Redesigning an antibody Fv against the AF-9 homolog Yaf9

The target was the protein AF-9 homolog (Yaf9) of Schizosaccharomyces pombe: MAPNTRVSKCQISRPILVGNDAKPLTKEEKEKAPTDHTHTWRIFVEGVDGEDISKWVRKVVFKLHDTYNNPTRTIESPPFEVIETGWGEFDIMVRIFFAPEAHEKALTFYHHLKLHPYGPRMEEMKASGGLVESVQYEEIVFNEPFEYTYKLLSQNPIGDGHGLAVESEPDHPFSQQLEQDEADKLDFAIQEVKKTIEMYKQQVQSLQGQKSSTPVE

The starting Fv, with its heavy (H:) and light (L:) chains each numbered sequentially, was: VH: QVQLVQSGAEVKKPGASVKVSCKASGYTFTSYYMNWVRQAPGQGLEWIGVINPSGGSTWLDQKFKDRVTITVDKSTSTAYMELSSLRSEDTAVYYCARSGYTVQKSGPDYFDYWGQGTLVTVSS VL: EIVLTQSPATLSLSPGERATLSCRASQSVDYSGYSYMNWFQQKPGQPPKLLIHDASNRATGVPSRFSGSGSGTDFTLTISSLEPEDFAVYFCQQYSNWPYTFGGGTKVEIK

Here is the predicted structure of the unmutated complex.
Amino acid sequence: MAPNTRVSKCQISRPILVGNDAKPLTKEEKEKAPTDHTHTWRIFVEGVDGEDISKWVRKVVFKLHDTYNNPTRTIESPPFEVIETGWGEFDIMVRIFFAPEAHEKALTFYHHLKLHPYGPRMEEMKASGGLVESVQYEEIVFNEPFEYTYKLLSQNPIGDGHGLAVESEPDHPFSQQLEQDEADKLDFAIQEVKKTIEMYKQQVQSLQGQKSSTPVE
Amino acid sequence: QVQLVQSGAEVKKPGASVKVSCKASGYTFTSYYMNWVRQAPGQGLEWIGVINPSGGSTWLDQKFKDRVTITVDKSTSTAYMELSSLRSEDTAVYYCARSGYTVQKSGPDYFDYWGQGTLVTVSS
Amino acid sequence: EIVLTQSPATLSLSPGERATLSCRASQSVDYSGYSYMNWFQQKPGQPPKLLIHDASNRATGVPSRFSGSGSGTDFTLTISSLEPEDFAVYFCQQYSNWPYTFGGGTKVEIK
Repeated sequence: MAPNTRVSKCQISRPILVGNDAKPLTKEEKEKAPTDHTHTWRIFVEGVDGEDISKWVRKVVFKLHDTYNNPTRTIESPPFEVIETGWGEFDIMVRIFFAPEAHEKALTFYHHLKLHPYGPRMEEMKASGGLVESVQYEEIVFNEPFEYTYKLLSQNPIGDGHGLAVESEPDHPFSQQLEQDEADKLDFAIQEVKKTIEMYKQQVQSLQGQKSSTPVE
Repeated sequence: QVQLVQSGAEVKKPGASVKVSCKASGYTFTSYYMNWVRQAPGQGLEWIGVINPSGGSTWLDQKFKDRVTITVDKSTSTAYMELSSLRSEDTAVYYCARSGYTVQKSGPDYFDYWGQGTLVTVSS
Repeated sequence: EIVLTQSPATLSLSPGERATLSCRASQSVDYSGYSYMNWFQQKPGQPPKLLIHDASNRATGVPSRFSGSGSGTDFTLTISSLEPEDFAVYFCQQYSNWPYTFGGGTKVEIK
């Protein structure tokens, strides 16, 4: 096999999450933030179930609202995220770059930053004290990858070896099948968001435990 | 065959709003991003923003942020762009344009199919 | 933002002649062996039509007389032998960085 050739008749997929979380600023955070800011928020690209995507993602570029200092944010190592404060919802362009050796084009995603409770889960978000998440499930498909990418992904399988098998439907206007496919994608995204929320709840509980064990002066 | 059919020309006064529609056919509407681009008379092209029709997420060029709303109606496969607080400088042909896949991102971010354009004239 | 400068502004030629259109970017539009540069054709009263994507790839249905070349900051659209339907305005467009931007156009007109 010649070096730097594509592996023919091969397709490998990897799921990722593109999204944001947000919550109202705490009293301490508000003292350090601009006076008109009301929320802290985090835009991110991450693997499903905590998978480390940095082995095949080289960097992620986030384009924020022009009112932010240095609004084009380049993140070259995990975690691929930007944490900021603000008051308004706006659109973020997200571009994912792969290792140069892979010879793959960068991918672009568009995400509307959510700060306020919304959608079918609005009341649940309000009940959580305004903790908001807006997460898109995306599946990265490498068609006939270069040997570099093929070897890298083959040595680092995801979870139990199952990627999400979501059929492409760009040329199929069939409404009932399309509706079921969209519902299936949404159900999966919801489960991934729930897993992410549980991870954050555990992190908060750990920080609260640290506060409880530290004498207050 | 992929088609994007836009609503007809509009004449508006400064300060009014306009809502342009773009009805898609010949492909799965929620599988591609939908963009809006304008061209003032005798000028080049200017990108306004984009929407993911599947979840409704949008990204807007900051110069339009406070005046543009981009939405979709999935049941009719129609995208909308509403521009408010119109000025004479907003006189332009407004185009919708399809771009890359919303699910599988091995493809390019380029505008492969365009609507016929909607002339919006803002005059006092 | 990345500024695209097209030259010449106007190119007056006859059918059968070779047209060479230039687009220069204010910074490189390349990554990992890919050039994030496209070319569009626009006729009066019509929307732009994609001709070339990613510097050199002809879009579906585009005749072989159209070719794109270049990398980094310097890109060229070539029409090997002009047909009557090729007299139009041509735009380059980059999607390497945000915001996406277009060149000012080159008008190819009949001499």

All structures and binding effects described here were predicted from computer models, not measured.

Trial 1 made the edit L:S32Q in CDR-L1, where the serine hydrogen-bonded to the backbone of Pro100 (residues without a prefix belong to the target). With this edit, the predicted verdict for binding was probable impairment. No reliable pose emerged, although glutamine may have been too long for the site. The starting Fv remained the incumbent, the best design so far.

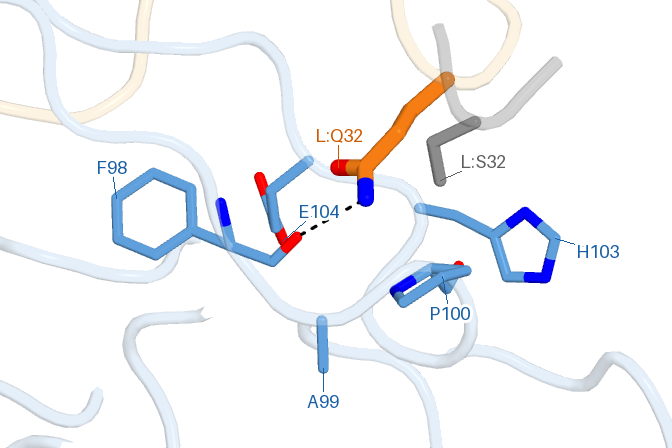
L:S32Q near target Phe98, Pro100 and His103, with the old side chain gray, the new one orange and target residues blue. The close-ups each come from a single predicted structure, whose polar contacts are dashed; the text counts only contacts that most of the models share.

Trial 2 combined H:S57Y in CDR-H2 with H:K105M in CDR-H3. The serine grazed Tyr110 and Gln136, while the lysine had no stable contact. This variant was expected to bind less avidly than the incumbent. It could not be placed with confidence, so the cause stayed unclear.

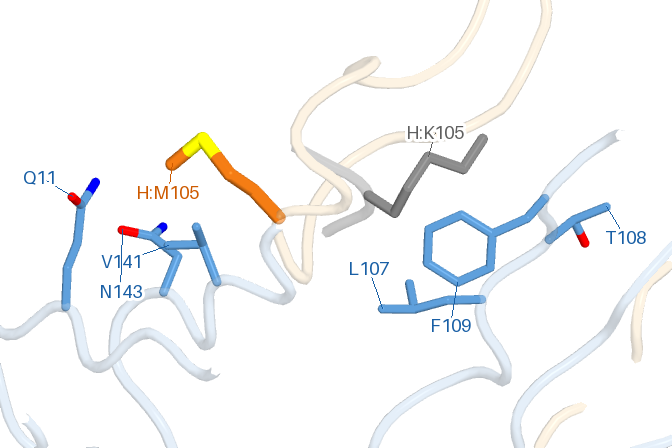
H:K105M near target Leu107, Thr108 and Phe109.

Trial 3 introduced H:G55R in CDR-H2, H:G107S in CDR-H3 and L:N97D in CDR-L3. Neither glycine had a lasting contact, and the asparagine only brushed Thr72. The predicted consequence was strengthened binding, and all three edits were kept. In a shifted pose, H:Arg55 lay against Gln136 and formed a salt bridge with Glu138, L:Asp97 lightly touched Lys63 and Arg95, and H:Ser107 stayed free. Better charge matching was a plausible reason, though no edit was tested alone.

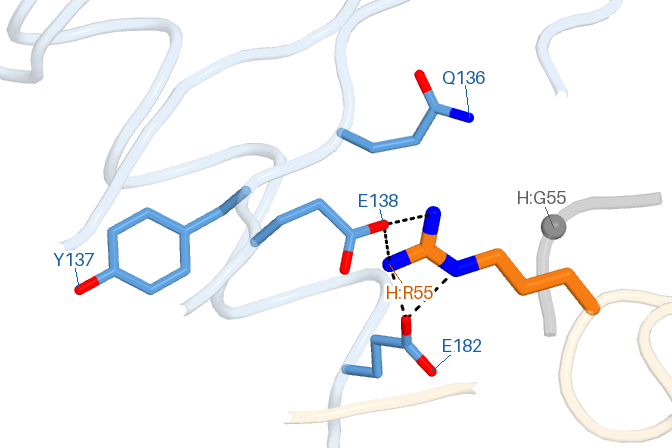
H:G55R near target Gln136, Tyr137 and Glu138.

Trial 4 made H:G100E and H:V103I at CDR-H3 positions that had no regular partner on the target. The variant was predicted to be a far worse binder than the incumbent, and it gave no dependable pose. Replacing a flexible glycine with a charged residue may have disturbed the loop, but there were no contacts to confirm this.

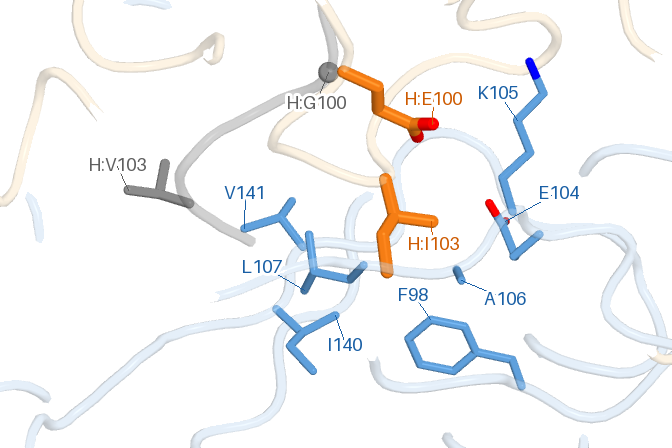
H:V103I and H:G100E near target Phe98, Glu104 and Val141, with the old binder laid onto the new pose.

Trial 5 paired H:K105V with L:Y31F. The lysine by now rested on Leu107 and Phe109 and hydrogen-bonded to the Thr108 backbone, while the tyrosine lay against Lys59 and Phe97. These edits yielded a binder predicted to be about equivalent to the incumbent, and were not kept. The pose shifted, with H:Val105 meeting Phe98, Glu104 and Phe142 and pairing its backbone with that of Val141. L:Phe31 preserved the ring contacts, but H:Gln104 left Phe174. Gains and losses may have cancelled.

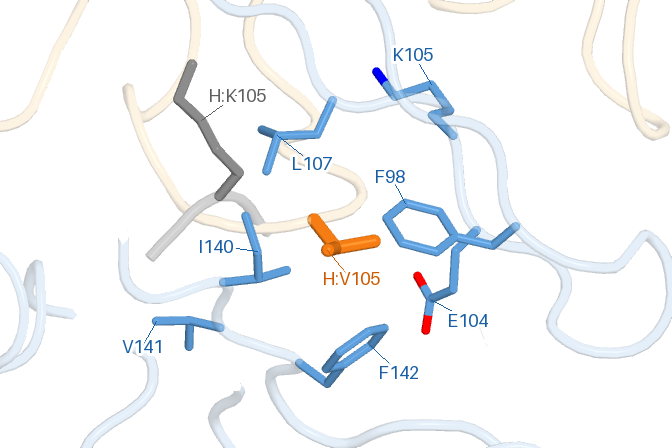
H:K105V near target Phe98, Val141 and Phe142, with the old binder laid onto the new pose.

Trial 6 tested H:Q104R alone, replacing the glutamine that rested on Phe174. The computed verdict for binding was essentially no change, and the incumbent stood. The arginine formed salt bridges with Glu139 and Glu182 and a hydrogen bond to Gln11, but sat near the like charge of Lys185. That repulsion, with contacts to Asp91, Glu104 and Lys105 lost elsewhere as the pose moved, may have offset the new bonds.

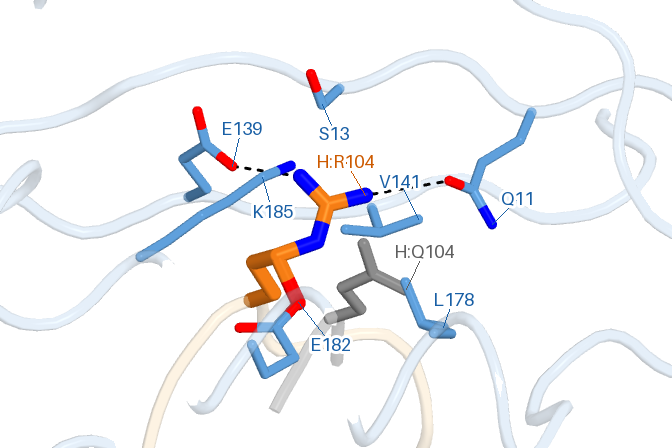
H:Q104R near target Glu139, Glu182 and Lys185.

Trial 7 combined H:Q104I, H:D109E and L:Y95W. The glutamine touched Phe174, the aspartate skimmed Thr108 and Tyr110, and the tyrosine hydrogen-bonded to Lys105 and, through its backbone, to Arg95. The variant was expected to bind less avidly than the incumbent. In an altered pose, H:Ile104 found hydrophobic partners including Ile16, Leu107 and Phe109, while H:Lys105 lost the latter two. H:Glu109 met Thr108, and L:Trp95 lacked the bond to Lys105. The new packing apparently did not repay what it displaced.

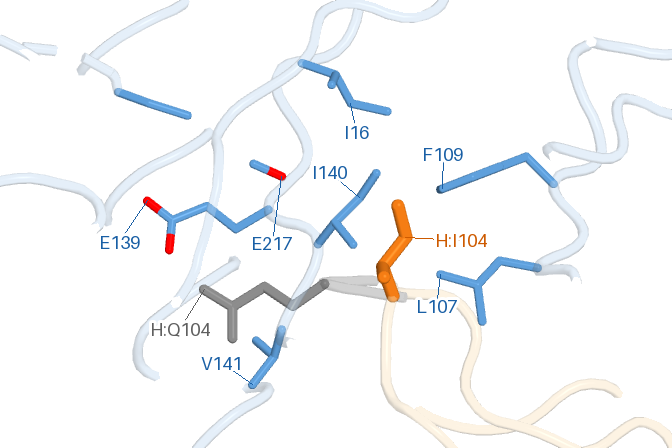
H:Q104I near target Ile16, Leu107 and Phe109, with the old binder laid onto the new pose.

Trial 8 made H:K105V by itself, removing the lysine that contacted Leu107, Thr108 and Phe109. The predicted consequence was strengthened binding, and this variant became the incumbent. As the pose shifted, the valine settled against Phe98, Glu104, Val141 and Phe142, and both it and H:Val103 made backbone hydrogen bonds with the Val141 backbone. Valine is hydrophobic and favors an extended chain, which probably suited pairing with this target strand. The comparison also suggested that L:Y31F had masked the benefit in trial 5, although the ring's contacts did not explain how.

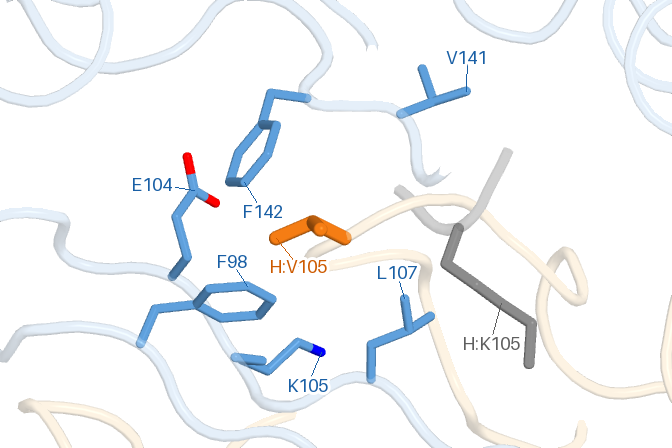
H:K105V near target Phe98, Glu104, Val141 and Phe142, with the old binder laid onto the new pose.

Trial 9 introduced H:S57F, H:T58I, H:Y101F and L:D54Y. The serine hydrogen-bonded to the Tyr110 backbone, the threonine to Asp91 and the tyrosine to the Asp171 backbone, while the aspartate formed a salt bridge with Lys105. The variant was modelled as a far worse binder than the incumbent, with no trustworthy pose. Each edit removed a polar group that had a partner, a likely cost that could not be assigned to any one of them.

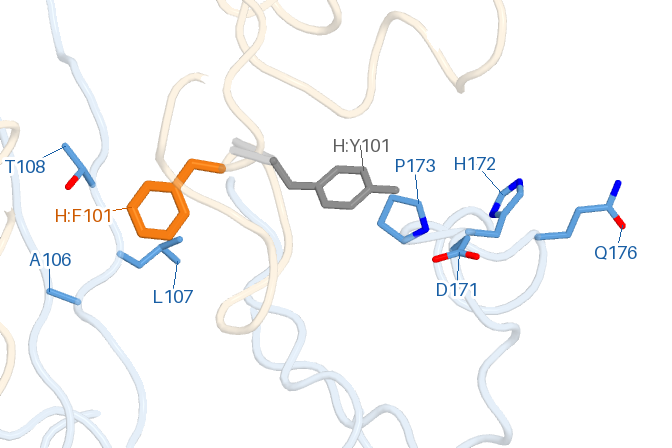
H:Y101F near target Asp171, His172 and Pro173.

Trial 10 made H:S54H, L:S96Q and L:W98M. H:Ser54 had no stable contact, and the L:Ser96 backbone bonded to Arg95. L:Trp98 lay across Met93, Arg95, Thr108 and Tyr110, hydrogen-bonding to the last. The edits yielded a binder predicted to be looser than the incumbent. H:His54 gained a hydrogen bond to Glu182 and L:Gln96 kept the backbone bond, but L:Met98 lost Arg95, Thr108 and the bond to Tyr110. Methionine was probably a poor substitute for the broad indole ring, though it was not tested separately.

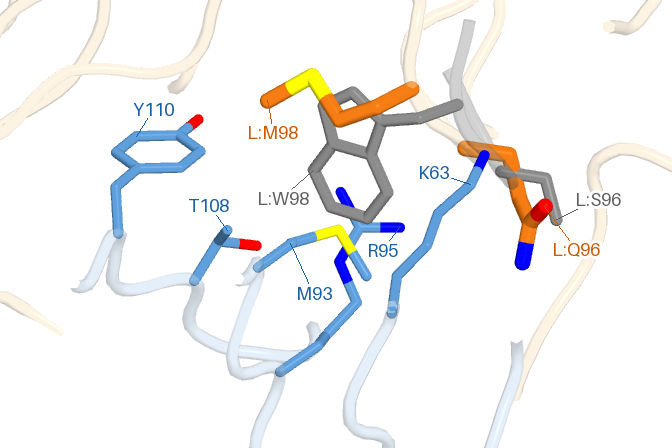
L:W98M and L:S96Q near target Met93, Arg95, Thr108 and Tyr110.

Trial 11 combined H:V103I, H:Q104R, H:S106G, H:P108G and L:D30E. The valine paired with the Val141 backbone, the glutamine rested on Asn143, and the serine hydrogen-bonded to Glu104 and the Lys105 backbone. The proline and aspartate had no lasting contacts. The predicted verdict for binding was slight improvement, and all five edits were carried forward. H:Ile103 kept the pairing and reached Glu139 and Phe174, while H:Arg104 added a hydrogen bond to Asn143. The glycines only grazed the target, and L:Glu30 stayed free. The additions may have narrowly outweighed the loss of hydrogen bonds at H:Ser106 and elsewhere.

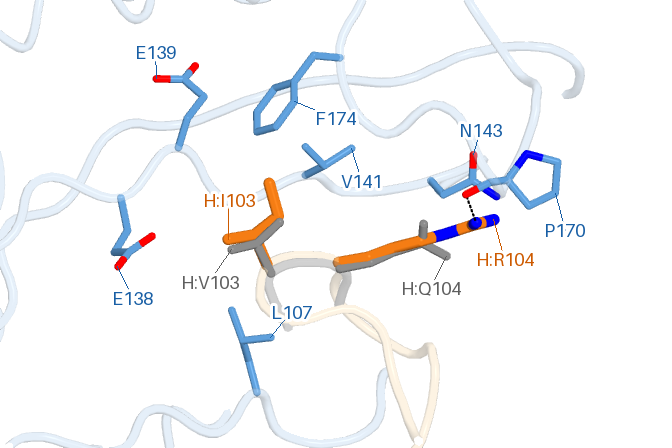
H:V103I and H:Q104R near target Glu139, Val141, Asn143 and Phe174.

Trial 12 paired the framework edit H:Q62R with L:S32N. In the incumbent, the glutamine had no regular partner and the serine merely brushed Pro100. The variant was expected to bind about as avidly as the incumbent and was set aside. H:Arg62 hydrogen-bonded to His65 and formed a salt bridge with Asp66, while L:Asn32 bonded to the Phe98 backbone and leaned on Pro100. These added contacts did not explain the lack of gain.

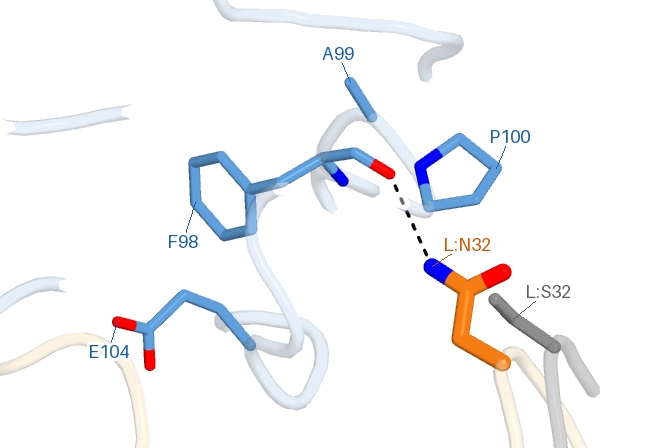
L:S32N near target Phe98, Ala99 and Pro100.

Trial 13 made H:Y110G, L:S32N and L:G33D. The tyrosine lightly touched Lys105, the serine skimmed Pro100, and the glycine had no stable contact. The predicted consequence was weakened binding, so none was kept. L:Asn32 bonded to the backbones of Phe98, Ala99 and Glu104, L:Asp33 grazed His103, and H:Gly110 had no partner. Elsewhere, L:Tyr95 lost its bond to Arg95 and L:Asp97 its salt bridge with Lys63. Despite its slight contact, H:Tyr110 may have been supporting neighboring loops.

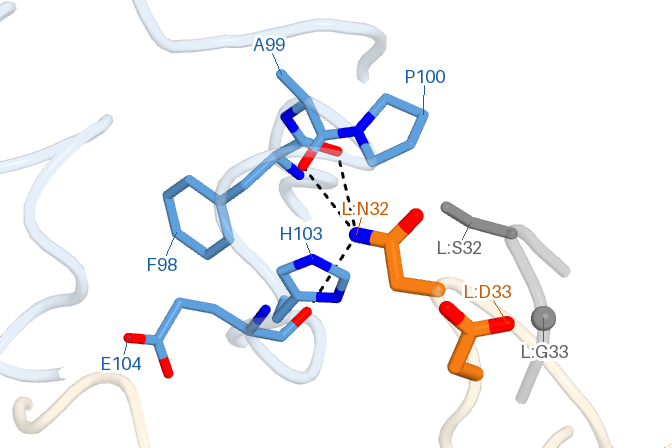
L:S32N and L:G33D near target Phe98, Pro100, His103 and Glu104.

Trial 14 introduced H:G108D and L:G33D. The first glycine brushed Lys105, and the second had no lasting contact. The variant was predicted to be about as good a binder as the incumbent, which was retained. H:Asp108 formed a salt bridge with Lys105 and L:Asp33 hydrogen-bonded to His103. These gains may have been balanced by losses, including the packing of H:Val105 against Val141 and the bond from L:Tyr100 to Arg95.

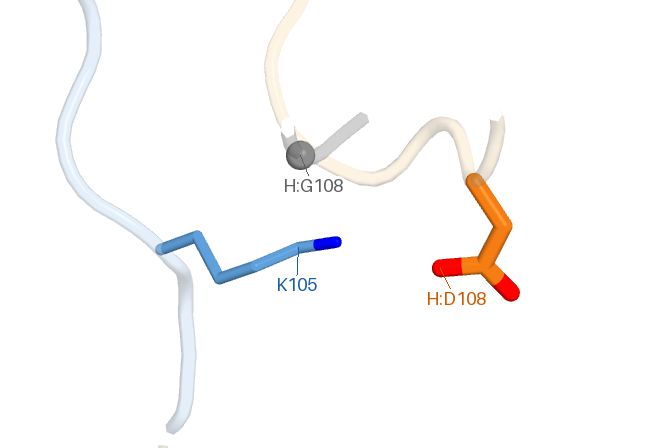
H:G108D near target Lys105, with the old binder laid onto the new pose.

Trial 15 combined H:T102V, H:I103Q and H:V105T. The threonine skimmed Leu107, Thr108 and Phe109, the isoleucine lay against Glu139 and Phe174, and the valine sat among Phe98, Glu104, Val141 and Phe142. The edits yielded a binder computed to be looser than the incumbent. Backbone pairing with Val141 survived, and new hydrogen bonds joined H:Gln103 to Glu138 and H:Thr105 to Glu104. However, H:Val102 had no steady partner and the packing against Phe174 disappeared. Polar groups are costly to remove from water and probably suited this partly aromatic surface less well.

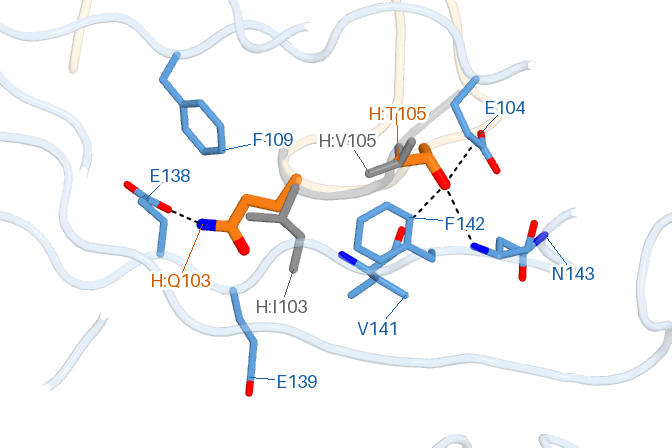
H:V105T and H:I103Q near target Glu104, Glu138, Val141 and Phe142.

Trial 16 paired H:R104T with L:G33D. The arginine rested on Asn143 and hydrogen-bonded to it, while the glycine had no stable contact. The variant was expected to bind more avidly than the incumbent, and both edits were kept. H:Thr104 only grazed Leu107, Val141 and Asn143, and L:Asp33 brushed His103, so the contacts did not explain the gain. Threonine may have favored an extended backbone between H:Ile103 and H:Val105, but neither edit was isolated.

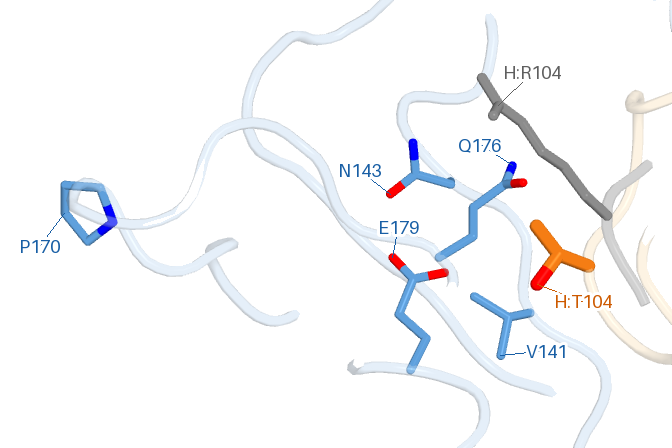
H:R104T near target Val141 and Asn143.

The design from trial 16 was the best overall, with a confidently modelled interface and far better predicted binding than the start. It carried H:G55R, H:V103I, H:Q104T, H:K105V, H:S106G, H:G107S, H:P108G, L:D30E, L:G33D and L:N97D.

Its sequence was: VH: QVQLVQSGAEVKKPGASVKVSCKASGYTFTSYYMNWVRQAPGQGLEWIGVINPSRGSTWLDQKFKDRVTITVDKSTSTAYMELSSLRSEDTAVYYCARSGYTITVGSGDYFDYWGQGTLVTVSS VL: EIVLTQSPATLSLSPGERATLSCRASQSVEYSDYSYMNWFQQKPGQPPKLLIHDASNRATGVPSRFSGSGSGTDFTLTISSLEPEDFAVYFCQQYSDWPYTFGGGTKVEIK

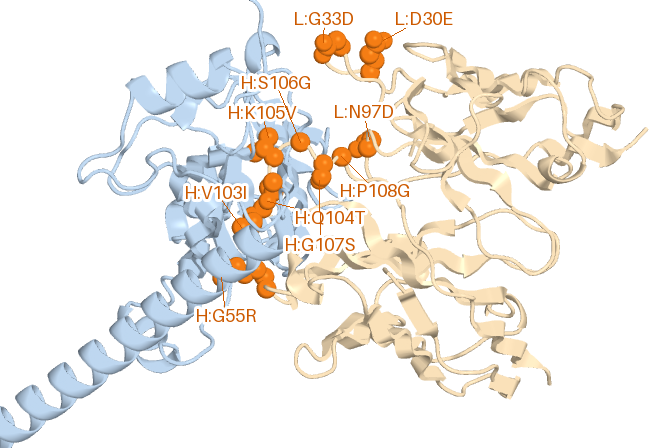
The whole final complex, with the target pale blue, the binder pale orange and side chains that differ from the start as orange spheres.

The predictions favored a CDR-H3 that paired its backbone with Val141, using branched, hydrophobic residues at H:103 and H:105 with threonine between them. H:Val105, against Phe98 and Phe142, had the clearest support because it was tested alone. Aromatic residues carried much of the remaining interface: H:Tyr33, H:Trp59 and L:Trp98 around Tyr110, L:Tyr31 on Lys59 and Phe97, and L:Tyr34 along His103 to Lys105. CDR-L3 supplied hydrogen bonds to Arg95, and the small, polar H:Ser57 bonded to the Tyr110 backbone. Complementary charges matched H:Arg55 with Glu138, L:Asp54 with Lys105 and L:Asp97 with Lys63.

On the less direct evidence of combined edits, the predictions argued against making H:103 and H:105 polar, shrinking L:Trp98 or H:Tyr110, putting a charge at H:Gly100, and replacing bonded polar groups with hydrophobic ones. Extra hydrogen bonds and salt bridges often brought no predicted benefit, so each needed weighing against the contacts it displaced.